The starting design was a 74-residue helical minibinder modelled against a bacterial glyoxalase-like domain-containing protein. Its second and third helices lay across a largely hydrophobic surface formed by the target's strands and the neighbouring loops and helix.

Target sequence: MRFELDHLFVCTAPGAPEAEKLVEFGLHEGPPNRHPGQGTANRRFAFANAMIELLWVSDAHEAQSERARRTLLWERWSGREAEASPFGICLRPADSSSTEPPFPAWQYRPTYLPDPLLMYIGDAGIEEPMWVYLDFMRRSQS

Starting design: MNSLDNAFQKLIDMLANKDSSVEDLEEAMDEFFEEISRQIKSSAKDSRKELIEVINQIGELLSELLKFIFEKKQ

Predicted complex (target, then binder):
Amino acid sequence: MRFELDHLFVCTAPGAPEAEKLVEFGLHEGPPNRHPGQGTANRRFAFANAMIELLWVSDAHEAQSERARRTLLWERWSGREAEASPFGICLRPADSSSTEPPFPAWQYRPTYLPDPLLMYIGDAGIEEPMWVYLDFMRRSQS
Amino acid sequence: MNSLDNAFQKLIDMLANKDSSVEDLEEAMDEFFEEISRQIKSSAKDSRKELIEVINQIGELLSELLKFIFEKKQ
Repeated sequence: MRFELDHLFVCTAPGAPEAEKLVEFGLHEGPPNRHPGQGTANRRFAFANAMIELLWVSDAHEAQSERARRTLLWERWSGREAEASPFGICLRPADSSSTEPPFPAWQYRPTYLPDPLLMYIGDAGIEEPMWVYLDFMRRSQS
Repeated sequence: MNSLDNAFQKLIDMLANKDSSVEDLEEAMDEFFEEISRQIKSSAKDSRKELIEVINQIGELLSELLKFIFEKKQ
């Protein structure tokens, strides 16, 4: 089983004002993204082999929807300054033999991902980083 | 102190050094991320319990990193 870091996410204030500090350090901000149906949006900073996603809830109704609720992203974001871990650790295959997630997981199929793509979400507690496996992601060819 | 802690400390030292170039900072970030990946690869071979312990260690380091970056004093 070969797995590696694809990206990290951090729950931030809406709009990720924290990104201004990363820009102040001289880091290059990449294109932002939105997650319709999940109720989240991000600002992103790419590195050679990984990315940092600054993530917030942009639509509380969508984030609490039946489809998104089991992700606990609403609870994680809402509790980010209290008992919830604001982090997520998102893994990808390190080679072609890594087809199953490295942890027990349920299949999450958000509306913003095209078929047949899905995410594997681990059963982390709210005080632990969220565990995500993205079997369709690969190391960048930069 | 393990190699992940060492990579983290080097990153913090780089962020604190006003003479660091953006290229040096990006390299330190890349090394930190590669060490995270190395720990994940190693722990996944051993057990689910060890993988979870590594993930929680990463979370603690990320918490310290955010405090350093976002609580920066003027």

All structures and binding effects were computed rather than measured, and the predictions may be mistaken. Each candidate was made from, and compared with, the best design so far, termed the parent. Throughout, replaced residues belong to the binder and the residues they contacted belong to the target.

The first candidate carried I40L in helix 2, where Ile40 had packed against the target's Phe3 and Leu91. The replacement appeared to leave predicted affinity lower, and it was dropped. Leu40 only grazed those residues, suggesting that moving the side chain's branch point loosened the fit in this parent.

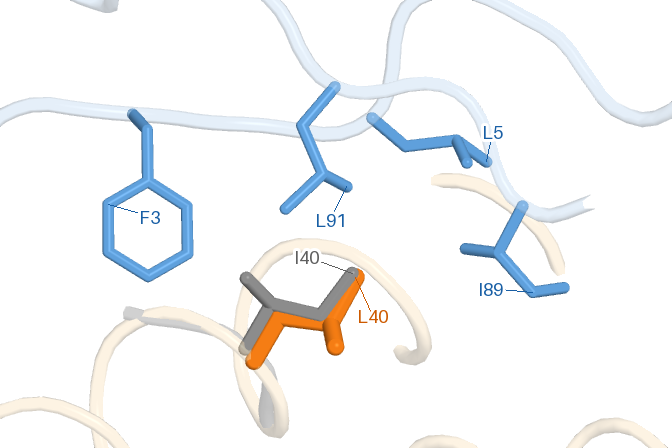
Close-up of I40L near the target's Phe3 and Leu91, with the old side chain gray, the new one orange and target residues blue. Each close-up shows one of several predicted models, with close polar atoms joined by dashes; the text follows the consensus of the predictions, so the two can differ.

The next candidate combined M29I, I40Q, K41Q and L62I. Met29 had contacted Phe47, Ile40 Phe3 and Leu91, and Leu62 Leu8 and Phe87, while Lys41 had lain against Phe3 and formed a salt bridge with Glu4. The predicted binding outlook was strongly negative, and the parent was kept. No reliable pose emerged. A polar glutamine at the hydrophobic position 40 was one possible cause.

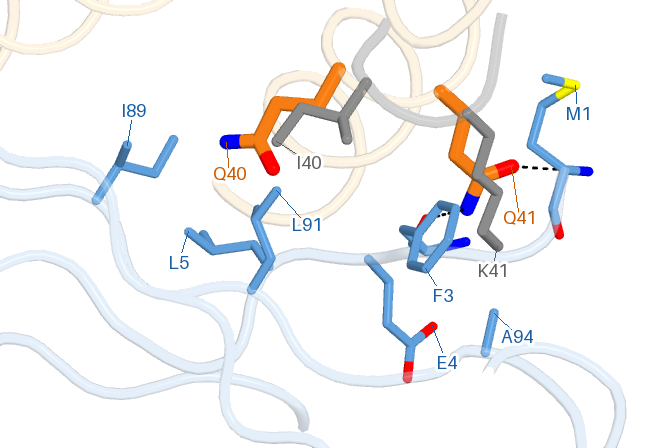
Close-up of K41Q and I40Q with the target's Phe3, Glu4 and Leu91.

E26L, I36E, A44Y and S63W were tested together. Glu26 had brushed Leu27 and Phe47, and Ile36, Ala44 and Ser63 had rested on Leu5, Phe3 and Phe87, respectively. The set was a large setback for predicted binding and was discarded. The complex could not be modelled with confidence, perhaps because a charge faced Leu5 or because large rings crowded the space of small residues.

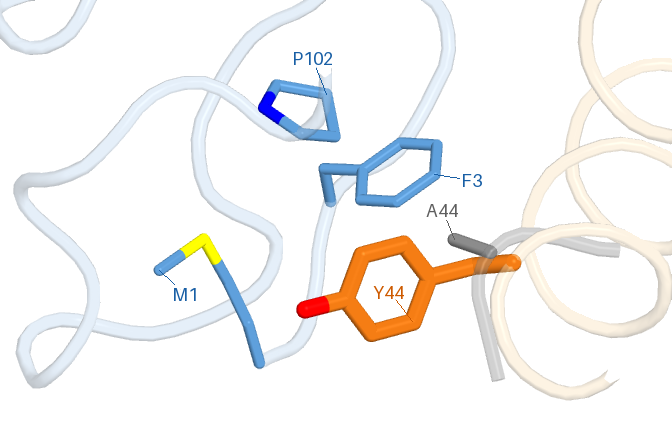
Close-up of A44Y with the target's Met1, Phe3 and Pro102.

The binder was then changed by E34Q, S37A, K41I and N56E. Glu34 had hydrogen-bonded to Asn49 and paired with Arg139, and Lys41 had paired with Glu4. Ser37 had hydrogen-bonded to the Leu5 backbone, and Asn56 to Glu128. Severe impairment of binding was predicted, so the parent stood. The candidate had no dependable pose. Removing several polar interactions while placing an acid beside the target's Glu128 may have been responsible.

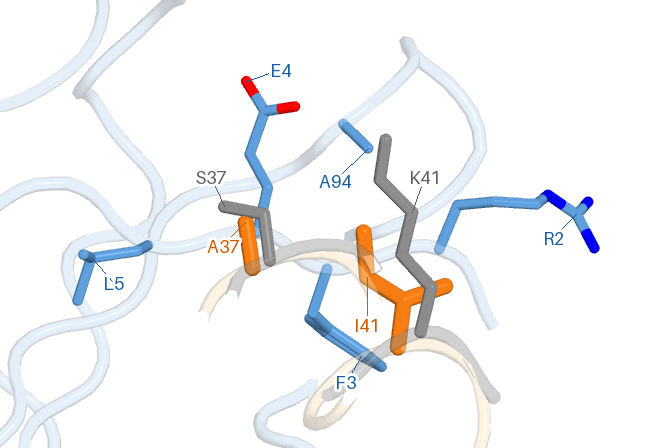
Close-up of K41I and S37A, laid onto the parent's pose, with the target's Phe3, Glu4 and Leu5.

E26D shortened a helix 2 residue that had only skimmed the target's Leu27 and Phe47. Once it was made, the modelled interaction was essentially preserved, and the parent was retained. Asp26 made the same marginal contacts, consistent with a peripheral site where either acid served.

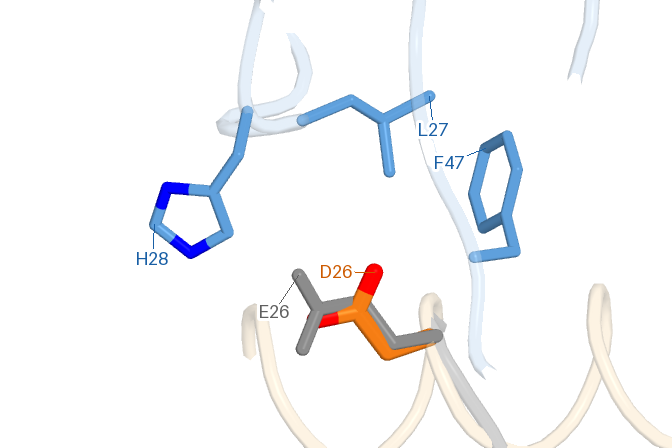
Close-up of E26D with the target's Leu27, His28 and Phe47.

Another candidate joined F33V, K41M, A44L and S63I. Phe33 had sat among Leu5, Leu8, Phe47, Ala50 and Ile52. Lys41 had contacted Phe3 and Glu4, Ala44 Phe3, and Ser63 Phe87. The combination left predicted affinity far lower and was not kept. In a shifted pose, Val33 reached only Phe47. Met41 touched Met1, Phe3 and Glu4, Leu44 moved to Leu91, and Ile63 stayed on Phe87. The salt bridges to Glu4 and Arg139 were lost, although the binder's Arg48 gained one with Glu128. Underfilling the pocket around position 33 was a plausible cause, but was not tested alone.

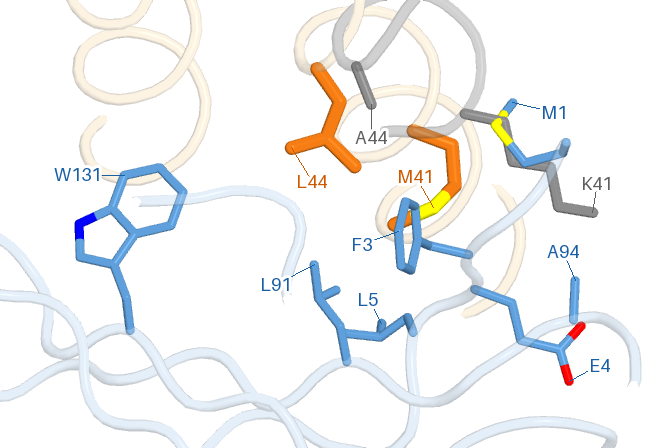
Close-up of K41M and A44L with the target's Met1, Phe3, Glu4 and Leu91.

I55F altered helix 3, where Ile55 had packed against the target's Ile89, Pro129 and Trp131. The computed binding outlook was strongly positive, and this candidate became the parent. Phe55 kept Ile89 and Trp131, gave up Pro129, and reached Leu91 and Phe103. The larger ring probably filled a hydrophobic, partly aromatic hollow that isoleucine had occupied incompletely.

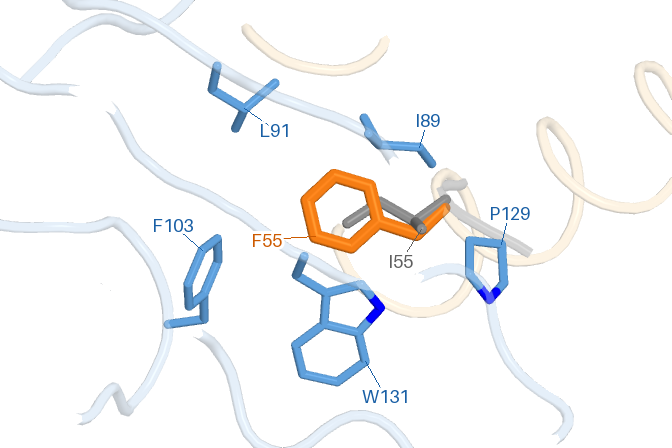
Close-up of I55F with the target's Ile89, Leu91, Phe103, Pro129 and Trp131.

G59N added a side chain one helical turn further on, where Gly59 had lightly touched Phe87 and Pro129. Introduced into this parent, it was a large setback for predicted binding and was rejected. Asn59 found no stable partner and the pose shifted, separating the binder's Phe55 from Leu91 and Ser63 from Phe87, and breaking the hydrogen bond from Asn56 to Glu128. Glycine had probably allowed the helix to approach the target closely.

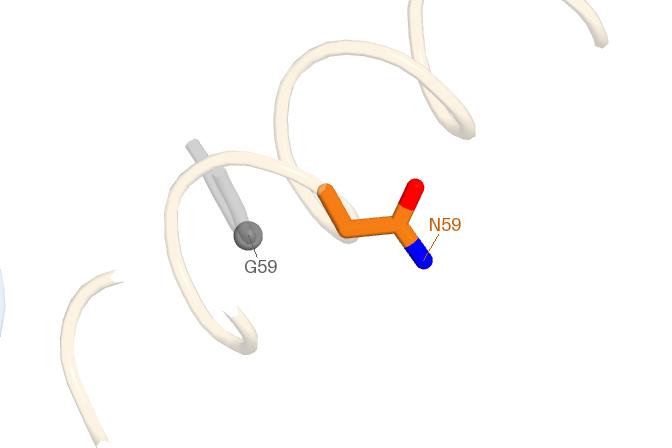
Close-up of G59N, with the parent laid onto the new pose and no target residue near enough to be drawn.

The binder was next changed by K41V. In this parent's model, Lys41 lay near the like-charged Arg2 of the target. No net effect on binding was predicted, and the parent remained. Val41 packed against Phe3, but neither that contact nor removal of the charge seemed to matter much here.

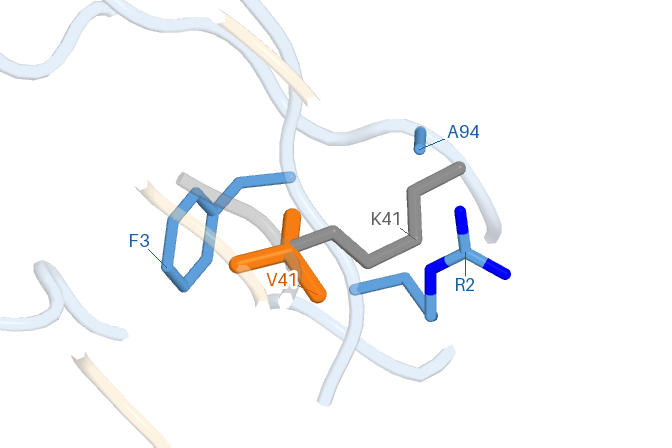
Close-up of K41V with the target's Arg2, Phe3 and Ala94.

F33M, E34V, I52L and N56H were made together. Phe33 had occupied its pocket beside Leu5 and Leu8, Glu34 had bonded to Asn49 and Arg139, Ile52 had contacted Trp131, and Asn56 had bonded to Glu128. With these in place, the modelled interaction was badly undermined, and the set was abandoned. No trustworthy pose was obtained. Flexible methionine may have substituted poorly for the ring, although changes to the polar contacts could also have contributed.

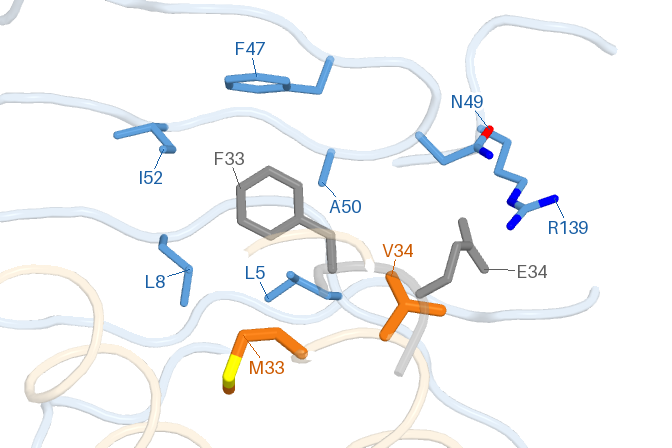
Close-up of F33M and E34V, laid onto the parent's pose, with the target's Leu5, Leu8, Phe47, Asn49 and Arg139.

A further candidate carried F33Y, E34D, I36T and F55Y. Phe33 and Phe55 had filled their hydrophobic pockets, Glu34 had engaged Asn49 and Arg139, and Ile36 had touched Leu5. These replacements appeared to leave predicted affinity much lower, and none was kept. The binder's placement was uncertain. Although each change was conservative in shape or charge, together they brought hydroxyl groups to nonpolar sites, where burial without a hydrogen-bond partner would probably be costly.

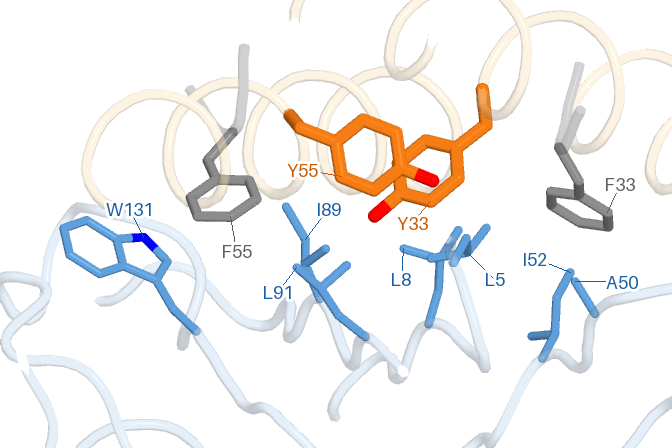
Close-up of F33Y and F55Y, laid onto the parent's pose, with the target's Leu5, Leu8, Ile89, Leu91 and Trp131.

D30E, I58V, S63A and F70R formed the following candidate. Asp30 had hydrogen-bonded to the Ala48 backbone, Ile58 had touched Ile89, Ser63 Phe87, and Phe70 Glu18 and Lys21. The predicted binding outlook was positive, and the candidate became the parent. Glu30 kept the hydrogen bond, extended to Phe47 and Asn49, and bonded to Asn49 through its own backbone. Val58 and Ala63 kept their predecessors' partners, while Arg70 formed a salt bridge with Glu18. The binder's Lys72 gained a backbone hydrogen bond to Lys21, and Asn56 lost its bond to Glu128. Longer reach at position 30 and complementary charge at 70 may both have helped, but neither was isolated.

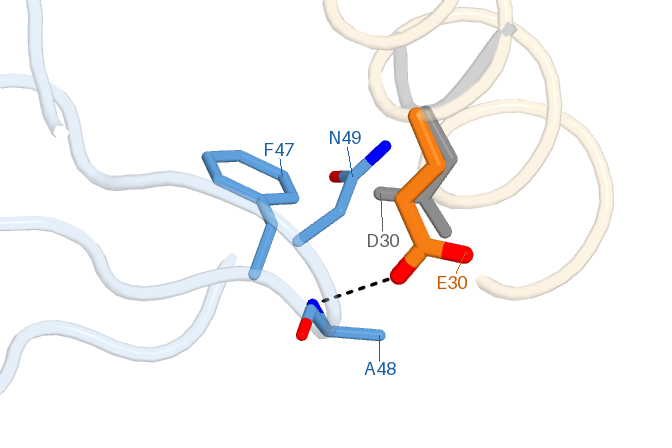
Close-up of D30E with the target's Phe47, Ala48 and Asn49.

L25I, I40L, K41V and V54A were then combined. Leu25 had contacted Phe25 and Leu27, Ile40 had contacted Phe3 and Leu91, and Lys41 had paired with Glu4 in this parent. Val54 had no consistent partner. The set was an improvement for predicted binding and was carried forward. Ile25 retained only Phe25 and Leu40 only Phe3, Val41 packed against Met1 and Phe3, and Ala54 remained without a partner. Elsewhere, the binder's Glu26, Met29 and Phe33 gained packing with Phe47, Ile52 and Asn49, respectively. Alone in earlier parents, I40L had been unfavorable and K41V neutral, so the gain may have depended on context or on the other replacements. The contacts did not settle this.

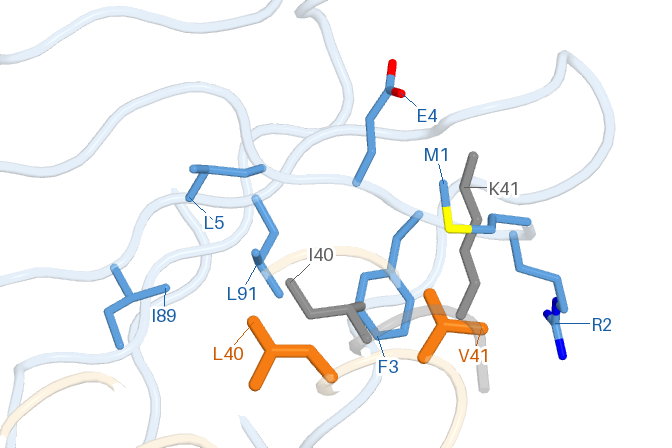
Close-up of K41V and I40L with the target's Met1, Phe3, Glu4 and Leu91.

The binder was changed by S37T, where Ser37 had packed against Met1 and Glu4 and hydrogen-bonded to the Leu5 backbone. Binding was predicted to be about unchanged, and serine was retained. Thr37 reproduced these contacts, suggesting that its hydroxyl did the same work and its methyl added little.

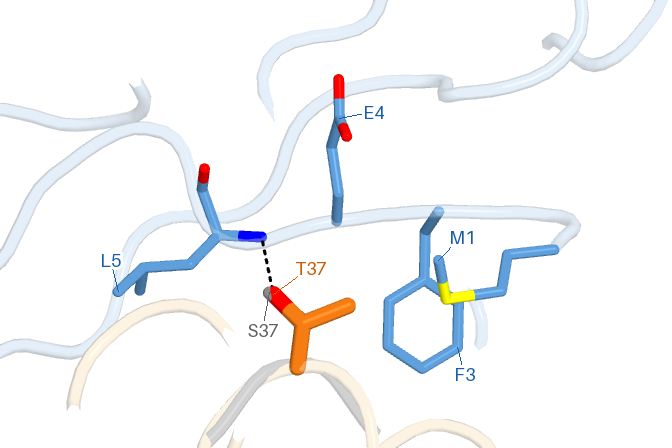
Close-up of S37T with the target's Met1, Glu4 and Leu5.

M29Q, F33D, L40D and L62F replaced a group of hydrophobic residues. Met29 had contacted Phe47 and Ile52, Phe33 the pocket beside Leu5, Leu40 Phe3, and Leu62 Leu8 and Phe87. Once they were made, the computed interaction was severely weakened, and the parent was kept. No convincing pose was found, probably in part because charged aspartates were ill suited to these nonpolar surfaces.

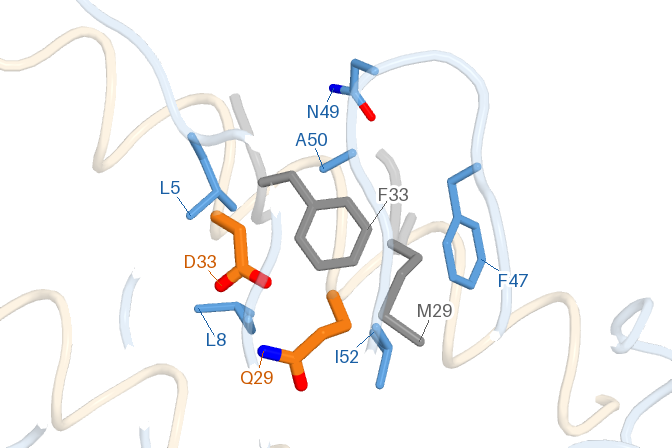
Close-up of F33D and M29Q, laid onto the parent's pose, with the target's Leu5, Leu8, Phe47 and Ile52.

F33V, E34M, I36G and F55L were also tested as a set. Phe33 and Phe55 had occupied their pockets, Ile36 had rested on Leu5, and Glu34 had by now only grazed Met1 and Asn49. The set seemed to leave predicted affinity far lower and was discarded. The binder could not be placed reliably. Shrinking both aromatic residues and removing the side chain at 36 probably left too little hydrophobic packing, and glycine may also have weakened the helix.

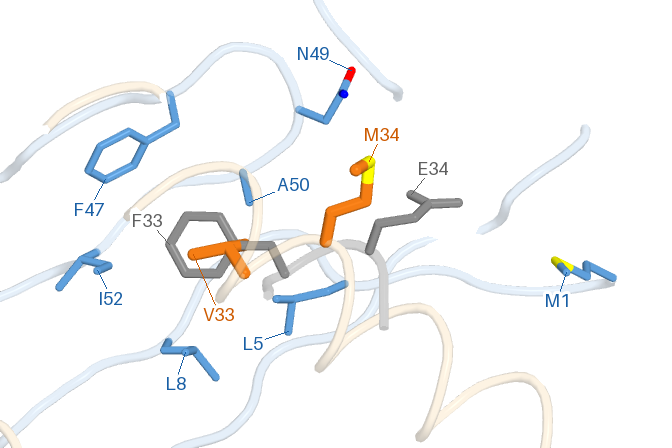
Close-up of F33V and E34M with the target's Leu5, Leu8, Phe47 and Asn49.

The best design overall carried L25I, D30E, I40L, K41V, V54A, I55F, I58V, S63A and F70R. It was predicted to bind far better than the starting design, with a confidently modelled interface.

Final design: MNSLDNAFQKLIDMLANKDSSVEDIEEAMEEFFEEISRQLVSSAKDSRKELIEAFNQVGELLAELLKFIREKKQ

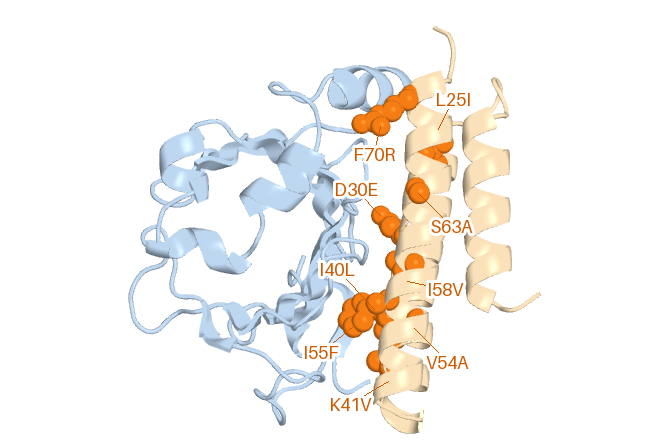
The whole final complex, with the target pale blue, the binder pale orange and side chains differing from the start shown as orange spheres.

Taken together, the predictions favored a binder with phenylalanine at positions 33 and 55. Phe55, against the target's Ile89, Leu91, Phe103 and Trp131, was the only replacement predicted to help on its own. Phe33 sat among the target's Leu5, Leu8, Phe47 and Ile52, and every candidate replacing it fared far worse, though always with other changes. Nonpolar side chains at binder positions 29, 36, 40 and 62 completed this core, and glycine was preferred to asparagine at 59.

Around the core, the favored design placed a small hydroxyl side chain at 37 against the target's Leu5 backbone, glutamate at 30 along its Phe47 to Asn49 loop, asparagine at 56 beside its Glu128, and arginine at 70 opposite its Glu18, although their separate contributions were not established. Positions 26 and 41 tolerated the single replacements tried. The predictions argued against charged or polar groups in the core, smaller residues in the phenylalanine pockets, and added bulk where helix 3 ran close to the target.